**Interface mutations in a nanobody directed at Lin0064 from Listeria**

A strand phenylalanine on the Listeria protein Lin0064 stands out in this site: in the starting model, side chains from all three binding loops (CDRs) of the nanobody meet on it. All structures and effects on binding described here are plausible estimates computed by a structure prediction model; none was measured.

Target, Lin0064 (possibly a single domain): MLNTVNGELKINDELIVHPEYQFDEFKNTKYYDGQDGIKIIYLEKIQKIDTYHYFVNLFFKEKQLYSVSLINCDQNISESNEIDRKTIHDKILSENGIQNNVSYNWGKIISEYDPRSNISSIDIFYNIR
Starting nanobody: QVQLVETGGGLVQAGGSLRLSCAASGNVGMILVMGWYRQAPGKQRELVAAILVGGRTDYADSVQGRFTISRDNAKNAVYLQMNSLTPEDTAVYFCNAHVLNTDDGIEIDKYWGQGTQVTVSS

The predicted pose of the binder on its target:
Amino acid sequence: MLNTVNGELKINDELIVHPEYQFDEFKNTKYYDGQDGIKIIYLEKIQKIDTYHYFVNLFFKEKQLYSVSLINCDQNISESNEIDRKTIHDKILSENGIQNNVSYNWGKIISEYDPRSNISSIDIFYNIR
Amino acid sequence: QVQLVETGGGLVQAGGSLRLSCAASGNVGMILVMGWYRQAPGKQRELVAAILVGGRTDYADSVQGRFTISRDNAKNAVYLQMNSLTPEDTAVYFCNAHVLNTDDGIEIDKYWGQGTQVTVSS
């Protein structure tokens, strides 16, 4: 899944992102479909990363990837039970020896619940510049 | 099964505004993306705006700054506020939803509304 030493995330065999990942690299993938200038790219198929399934979003700023959002989809969780997804994300981080909201030299990883949108996600942030 | 129903289309003079609404009904699971596409006569369907489950939005360049998409999660509804309309905005506008399906595998099901006509007169 995520290599915490170097910040590499293997989303699948054809999409491997890393610190300083550029939109030009994304253009070489099968997921490129003319999204030039688009800041948010969501993958239209659920991704299996290790044993878990996620809705995956890529966030670009000035052609550099600055964040990946992973939203676990292994269970169909109702709106009133969104804390269950947060619990799943926390368990996943714990299983991988990842401490929530810890900074690395390449970025950081956060498992968070956003009350404004009522959604939980694992957010991987890359240092830009 | 999910059904999408659009409302709010119609005839408007150039420079005017319209607000489109789309509500999802039926056995609605988790909606990952809702959005609006449009199709003018003789042209391909194109994305206008999308809003993701996390609240982030994306817009076609041609509507940026004039159109605003918003979502009401409690109503499973999406809205498109269209300001400063021009005749080039004339099209059939379609609501779209991407819905998580966990019944057999873990997949995204896509649903389309029947469309609502927007006509902008000069």

Residues are numbered sequentially along each chain as shown. The phenylalanine is Phe55 of the target, contacted by binder Leu32, Val33, Val53 and Ile108. Around it lie target Ile40, Tyr42 and Ile46, which are largely hydrophobic, while target Glu44 forms a salt bridge with binder Lys110. Each variant below was compared with the template, meaning the best design up to that point.

1. The first variant carried V33I/T57E. In the template, Val33 (CDR1) packed against target Tyr42 and Phe55, and Thr57 (CDR2) only grazed Ile40. When V33I/T57E was introduced, the complex with the target was predicted to be weaker. Ile33 kept both of its neighbors, Glu57 held no steady contact, and binder Leu52 lost Tyr42. A charged side chain beside Ile40 may have been unfavorable, but the two mutations cannot be separated here. The template was unchanged.

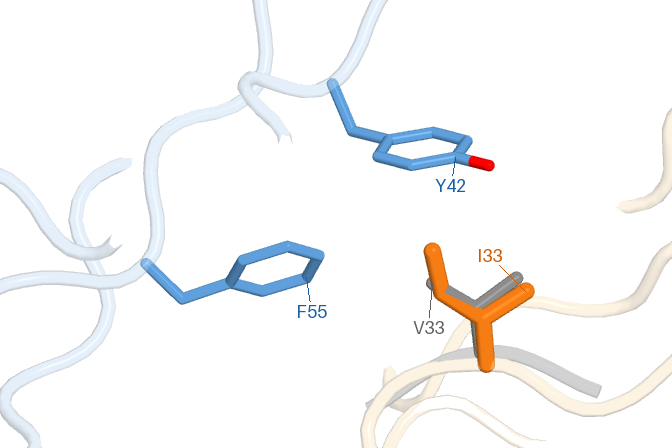
Close-up of V33I with target Tyr42 and Phe55; the old side chain is gray, the new one orange and the target's residues blue. The close-ups each come from a single predicted structure, whose polar contacts are dashed; the discussion ignores those that don't recur across predictions.

2. The next mutation was L52Y, in CDR2. Leu52 packed against target Ile40, Tyr42 and Asn57. The call for L52Y was that predicted binding went down, and by a large margin. The Tyr52 side chain gained a hydrogen bond to the backbone of Ile40, and binder His98 gained one to Tyr42, but contact with Asn57 was lost. The added bulk and polar hydroxyl probably suited this mostly hydrophobic patch poorly. The template was retained.

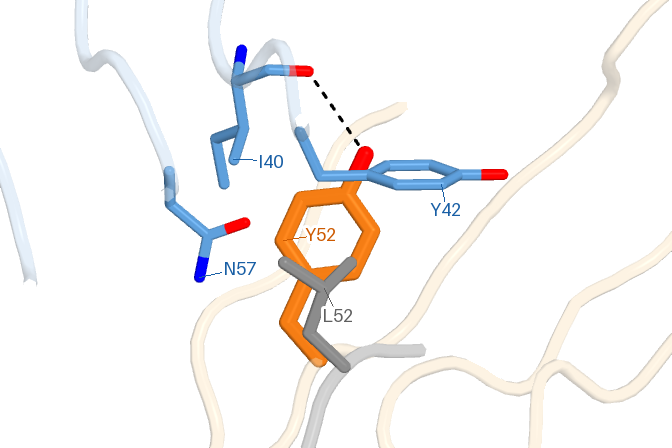
Close-up of L52Y with target Ile40, Tyr42 and Asn57.

3. L32P altered CDR1, where Leu32 lay against target Phe55. Binding was evaluated computationally for L32P, which was predicted to hurt it severely. The model gave no dependable placement for Pro32, so its new contacts cannot be described. Proline is smaller than leucine and restricts the backbone, and either property could have cost the contact with Phe55. The template stayed as it was.

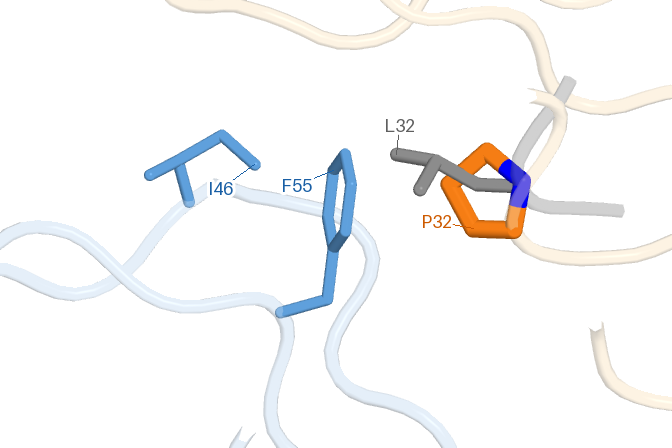
Close-up of L32P with target Ile46 and Phe55.

4. T102V lay in CDR3, where Thr102 made only slight contact with target Cys73 and Asn76. When it came to T102V, predicted binding stayed about where it was. Val102 packed against Asn76, and binder Asp58 moved into contact with Ile38. A valine at this polar edge probably offered little that threonine did not. The mutation was not carried forward.

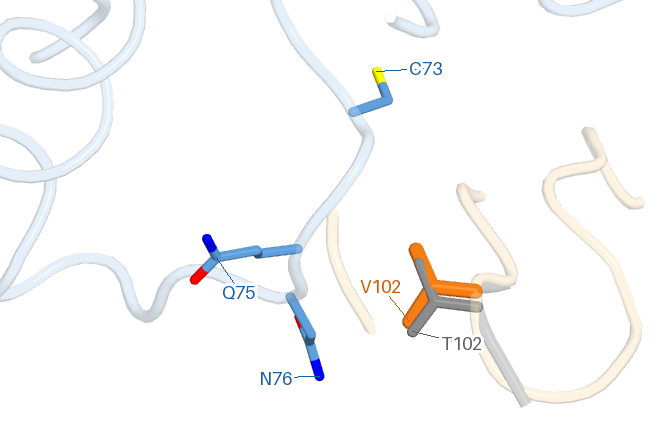
Close-up of T102V with target Cys73, Gln75 and Asn76.

5. V33I was then modelled alone, again replacing a valine that packed against target Tyr42 and Phe55. The V33I variant was predicted to bind the target less avidly than the template. Ile33 touched the same two residues, so the listed contacts do not explain the loss; the extra bulk of isoleucine may have been poorly accommodated. The template kept Val33.

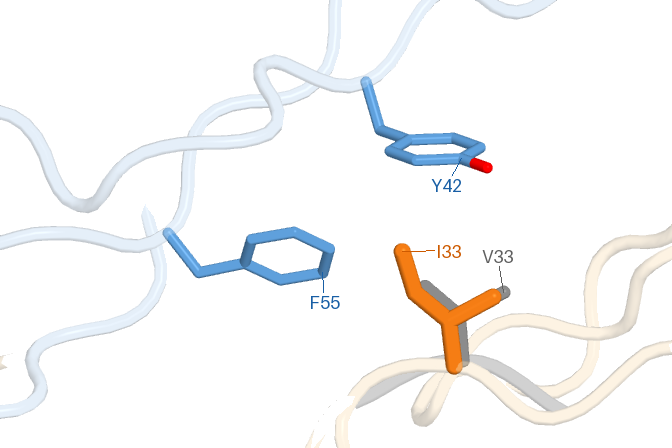
Close-up of V33I, as a single mutation, with target Tyr42 and Phe55.

6. G54E/I106P combined a CDR2 and a CDR3 mutation. Gly54 brushed target Ser117 and Ile119, while Ile106 packed against Ile46, His53 and Cys73. Versus the template, the G54E/I106P variant was predicted to be about an equally good binder. Glu54 formed a backbone hydrogen bond to Ser117 and packed against Ile119, Pro106 kept all of its predecessor's contacts, and Val53 lost Phe55. These gains and losses may have offset one another. Neither mutation was adopted.

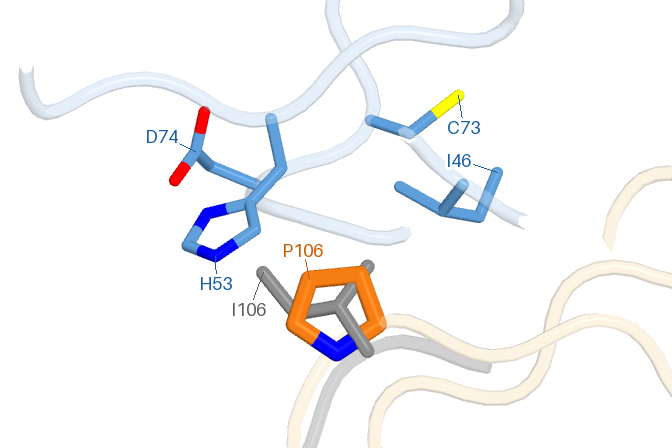
Close-up of I106P with target Ile46, His53, Cys73 and Asp74.

7. I108V shortened a CDR3 side chain that packed against target Glu44, Lys45, Ile46 and Phe55. When I108V was introduced, the complex with the target was predicted to be weaker. Val108 retained only Ile46, although binder His98 gained contact with Glu44. The smaller side chain probably could not cover the same surface. Ile108 remained in the template.

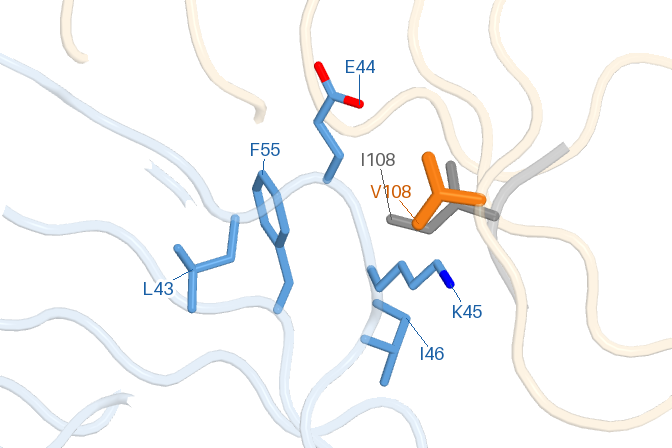
Close-up of I108V with target Leu43, Glu44, Lys45, Ile46 and Phe55.

8. T57P/I108N paired a CDR2 position that only skimmed target Ile40 with the same CDR3 isoleucine, which contacted Glu44, Lys45, Ile46 and Phe55. The call for T57P/I108N was that predicted binding went down sharply. Neither new residue was placed reliably. A polar asparagine in place of Ile108 would be expected to suit Ile46 and Phe55 poorly, but the contribution of T57P is unknown. The template was unchanged.

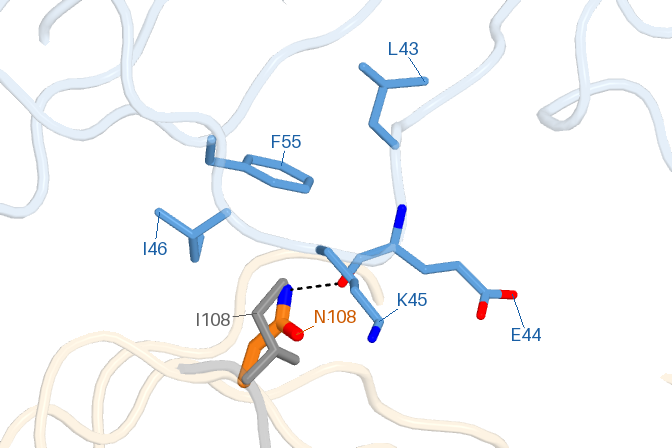
Close-up of I108N with target Leu43, Glu44, Lys45, Ile46 and Phe55.

9. D58N replaced an acidic CDR2 residue that made light contact with target Ile38 and Ile40. Binding was evaluated computationally for D58N, which was predicted to help it. The Asn58 side chain formed a hydrogen bond to the backbone of Ile40 and packed against that residue. This firmer contact, made without a negative charge, is the likely reason. D58N was carried forward into the template.

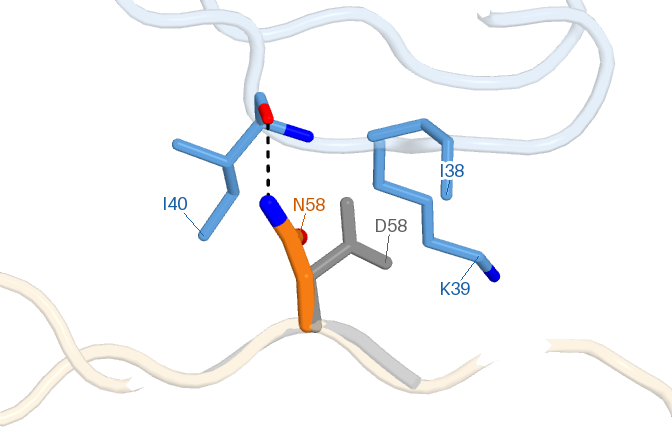
Close-up of D58N with target Ile38, Lys39 and Ile40.

10. V33I/G54D was built on the Asn58 template, in which Val33 packed against target Tyr42 and Gly54 barely met Ser117 and Ile119. When it came to V33I/G54D, predicted binding got worse. Ile33 touched Tyr42 and Phe55, and Asp54 formed a backbone hydrogen bond to Ser117 and packed against Ile119, but Val53 lost Phe55. The result agrees with V33I alone, and the share due to G54D is unresolved. Neither mutation was kept.

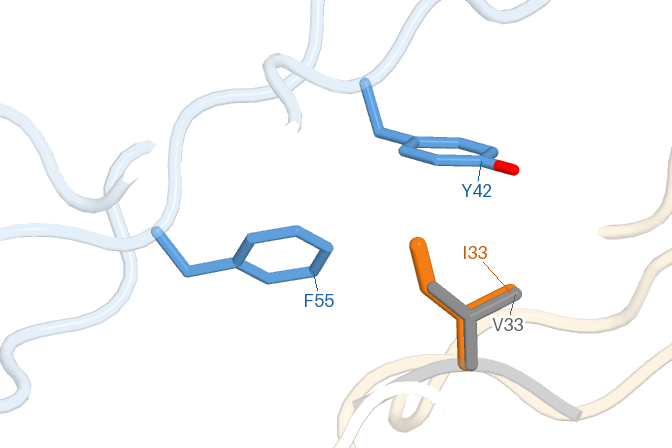
Close-up of V33I, from the V33I/G54D variant, with target Tyr42 and Phe55.

11. L52F/G54Q changed two CDR2 positions. Leu52 now packed only against target Tyr42, and Gly54 made marginal contact with Ser117 and Ile119. The L52F/G54Q variant was predicted to bind the target more avidly than the template. Phe52 packed against Ile40, Tyr42, Phe55 and Asn57, Gln54 loosely reached several strand residues, and His98 gained a hydrogen bond to Tyr42. The broader hydrophobic coverage by Phe52 may have contributed, though the pair was not separated. Both mutations entered the template.

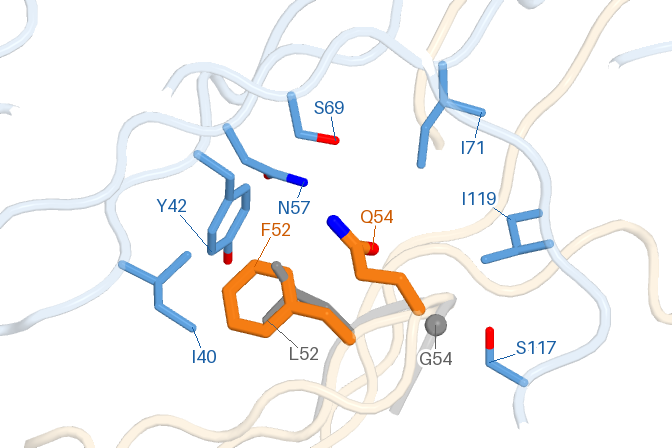
Close-up of L52F/G54Q with target Ile40, Tyr42, Asn57, Ser69, Ile71, Ser117 and Ile119.

12. H98L affected CDR3, where His98 both packed against target Tyr42 and hydrogen-bonded to it. Versus the template, the H98L variant was predicted to be about an equally good binder. Leu98 kept the packing and lost the hydrogen bond. Greater hydrophobicity against the tyrosine ring may have compensated. The template retained His98.

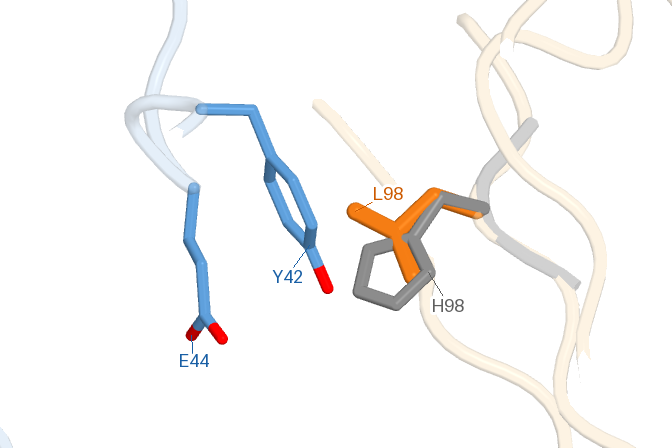
Close-up of H98L with target Tyr42 and Glu44.

13. R56Q removed a positive charge from CDR2, where Arg56 packed against target Ile40 and Phe59. When R56Q was introduced, the complex with the target was predicted to be essentially no different. Gln56 kept Phe59 and lost Ile40. The charge had no acidic partner among the listed contacts, which may be why its removal mattered little. Arg56 stayed in the template.

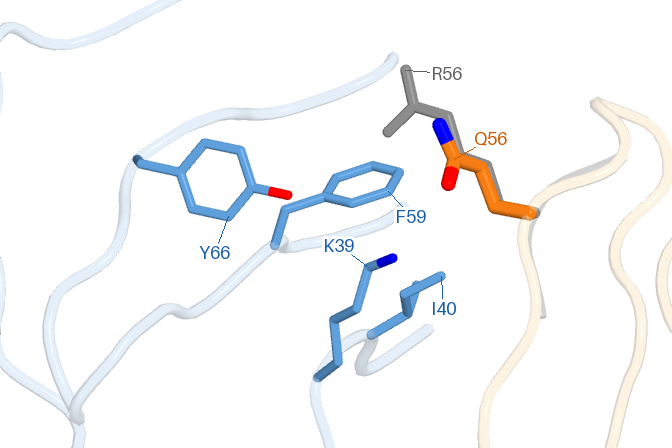
Close-up of R56Q with target Lys39, Ile40, Phe59 and Tyr66.

14. V53I/Q54G affected neighboring CDR2 residues: Val53 packed against target Ile119, and Gln54 loosely spanned Asn57, Phe59, Ser69, Ile71, Ser117 and Ile119. The call for V53I/Q54G was that predicted binding went far down. Ile53 met Phe55 and Ile119, and Gly54 made a backbone hydrogen bond to Ser117, but Ile106 lost Ile46 and His53. Glycine has no side chain with which to replace glutamine's reach, though V53I may also have contributed. The template was unchanged.

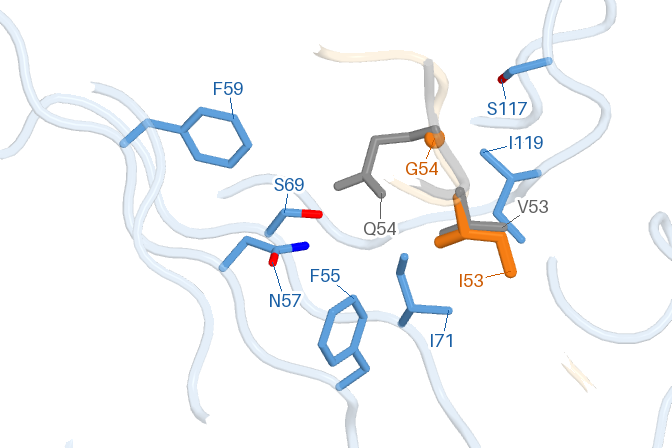
Close-up of V53I/Q54G with target Phe55, Asn57, Phe59, Ser69, Ile71, Ser117 and Ile119.

15. F52L/V53I/N58D changed three CDR2 residues. Phe52 packed against target Ile40, Tyr42, Phe55 and Asn57, Val53 against Ile119, and Asn58 against Ile40, with a hydrogen bond to its backbone. Binding was evaluated computationally for F52L/V53I/N58D, which was predicted to hurt it. Leu52 lost Tyr42, Ile53 kept Ile119, and Asp58 only grazed Ile38 and Ile40. Loss of the Asn58 hydrogen bond fits the earlier gain from D58N, but the three effects remain entangled. The template was retained.

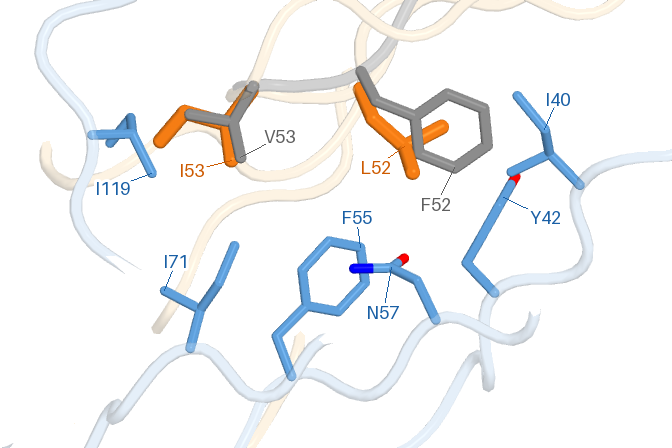
Close-up of F52L/V53I with target Ile40, Tyr42, Phe55, Asn57, Ile71 and Ile119.

16. F52L/Q54F/H98L again replaced Phe52, with its contacts to target Ile40, Tyr42, Phe55 and Asn57, together with the loosely placed Gln54 and with His98, which packed against and hydrogen-bonded to Tyr42. When it came to F52L/Q54F/H98L, predicted binding got better. Leu52 kept Ile40 and Tyr42, Phe54 packed against Asn57, Phe59, Ile71 and Ile119, and Leu98 touched Tyr42 and Glu44. Hydrophobic packing by Phe54 is a plausible source of the gain, though no variant isolated it. All three mutations joined the template.

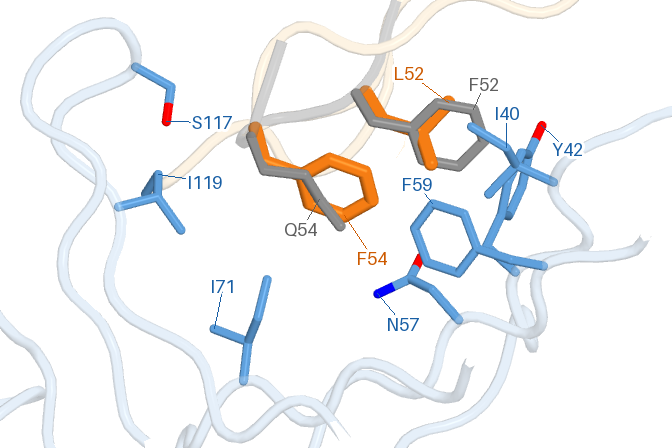
Close-up of F52L/Q54F with target Ile40, Tyr42, Asn57, Phe59, Ile71, Ser117 and Ile119.

17. G55S added a small polar side chain in CDR2, where Gly55 only just met target Ser117. The G55S variant was predicted to bind the target less avidly than the template. Ser55 packed against Ser117, and Val33 and Val53 regained Phe55, but Leu52 lost Ile40 and Phe54 lost Asn57 and Phe59. The added side chain may have disturbed its neighbors' packing. Gly55 was kept.

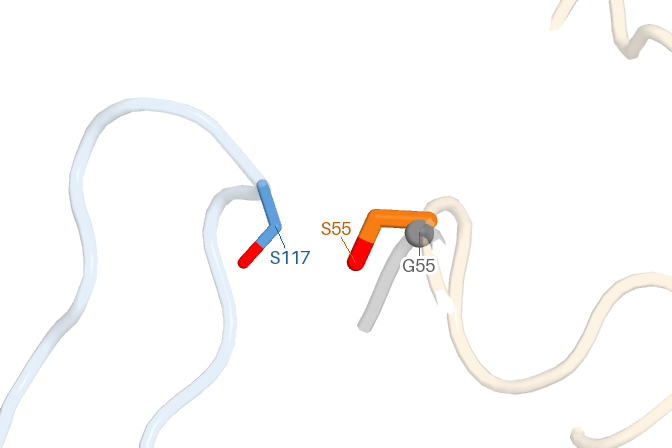
Close-up of G55S with target Ser117.

18. L32A/A50K/E107D spanned all three CDRs. Leu32 packed against target Phe55, Ala50 lightly touched Tyr42, and Glu107 lightly touched Ile46. Versus the template, the L32A/A50K/E107D variant was predicted to be by far the weaker binder. None of the new residues was placed reliably. Alanine offers Phe55 less hydrophobic surface than leucine, and a bulky charged lysine replaced a small residue near Tyr42, but the separate contributions are unknown. The template stood.

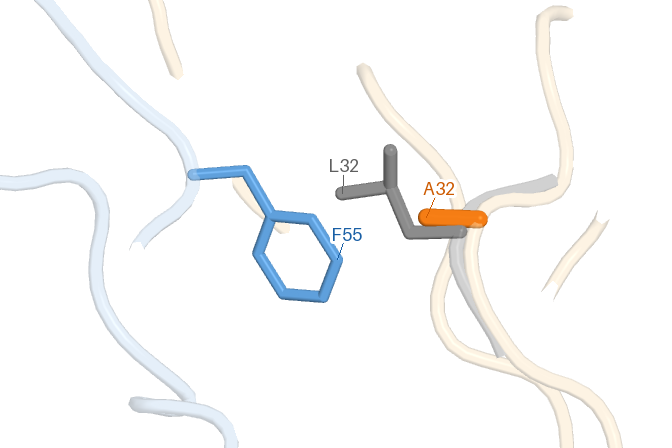
Close-up of L32A with target Phe55, the variant being laid onto the earlier design's pose.

The best design overall was therefore the template established by F52L/Q54F/H98L. It differs from the starting nanobody by G54F, D58N and H98L, position 52 being leucine once more, and was predicted to bind far better than the start.

Final nanobody: QVQLVETGGGLVQAGGSLRLSCAASGNVGMILVMGWYRQAPGKQRELVAAILVFGRTNYADSVQGRFTISRDNAKNAVYLQMNSLTPEDTAVYFCNALVLNTDDGIEIDKYWGQGTQVTVSS

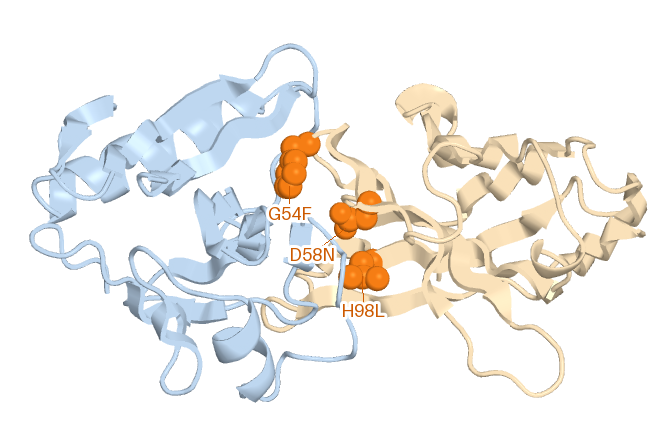
The whole final complex, with the target pale blue, the binder pale orange and the side chains that differ from the start shown as orange spheres.

Taken together, the predictions favor a binder that covers the target's hydrophobic strand surface closely and keeps polar groups for specific partners. Leucine is favored at position 32, against Phe55; both variants that replaced it fell sharply, one of them in combination. Valine is favored at 33, since isoleucine was worse alone and in both pairs. Position 52 appears to want a hydrophobic side chain facing Ile40 and Tyr42: leucine and phenylalanine each occurred in improved combinations, whereas tyrosine was strongly disfavored. Isoleucine is favored at 108, where valine lost coverage and asparagine, alongside T57P, fared far worse.

At position 54, the predictions lean toward a side chain that reaches the strands, with phenylalanine in the best design, although every change there came with others. Asparagine at 58 has the clearest support, through its hydrogen bond to the backbone of Ile40. Glycine is favored at 55. Leucine and histidine looked interchangeable at 98 when compared directly, as did arginine and glutamine at 56. The salt bridge from Lys110 to Glu44 persisted in the final model, but no variant tested it. What the predictions advise against is extra bulk at 33, polar groups facing Ile46 and Phe55, and, less certainly, an acidic residue at 58.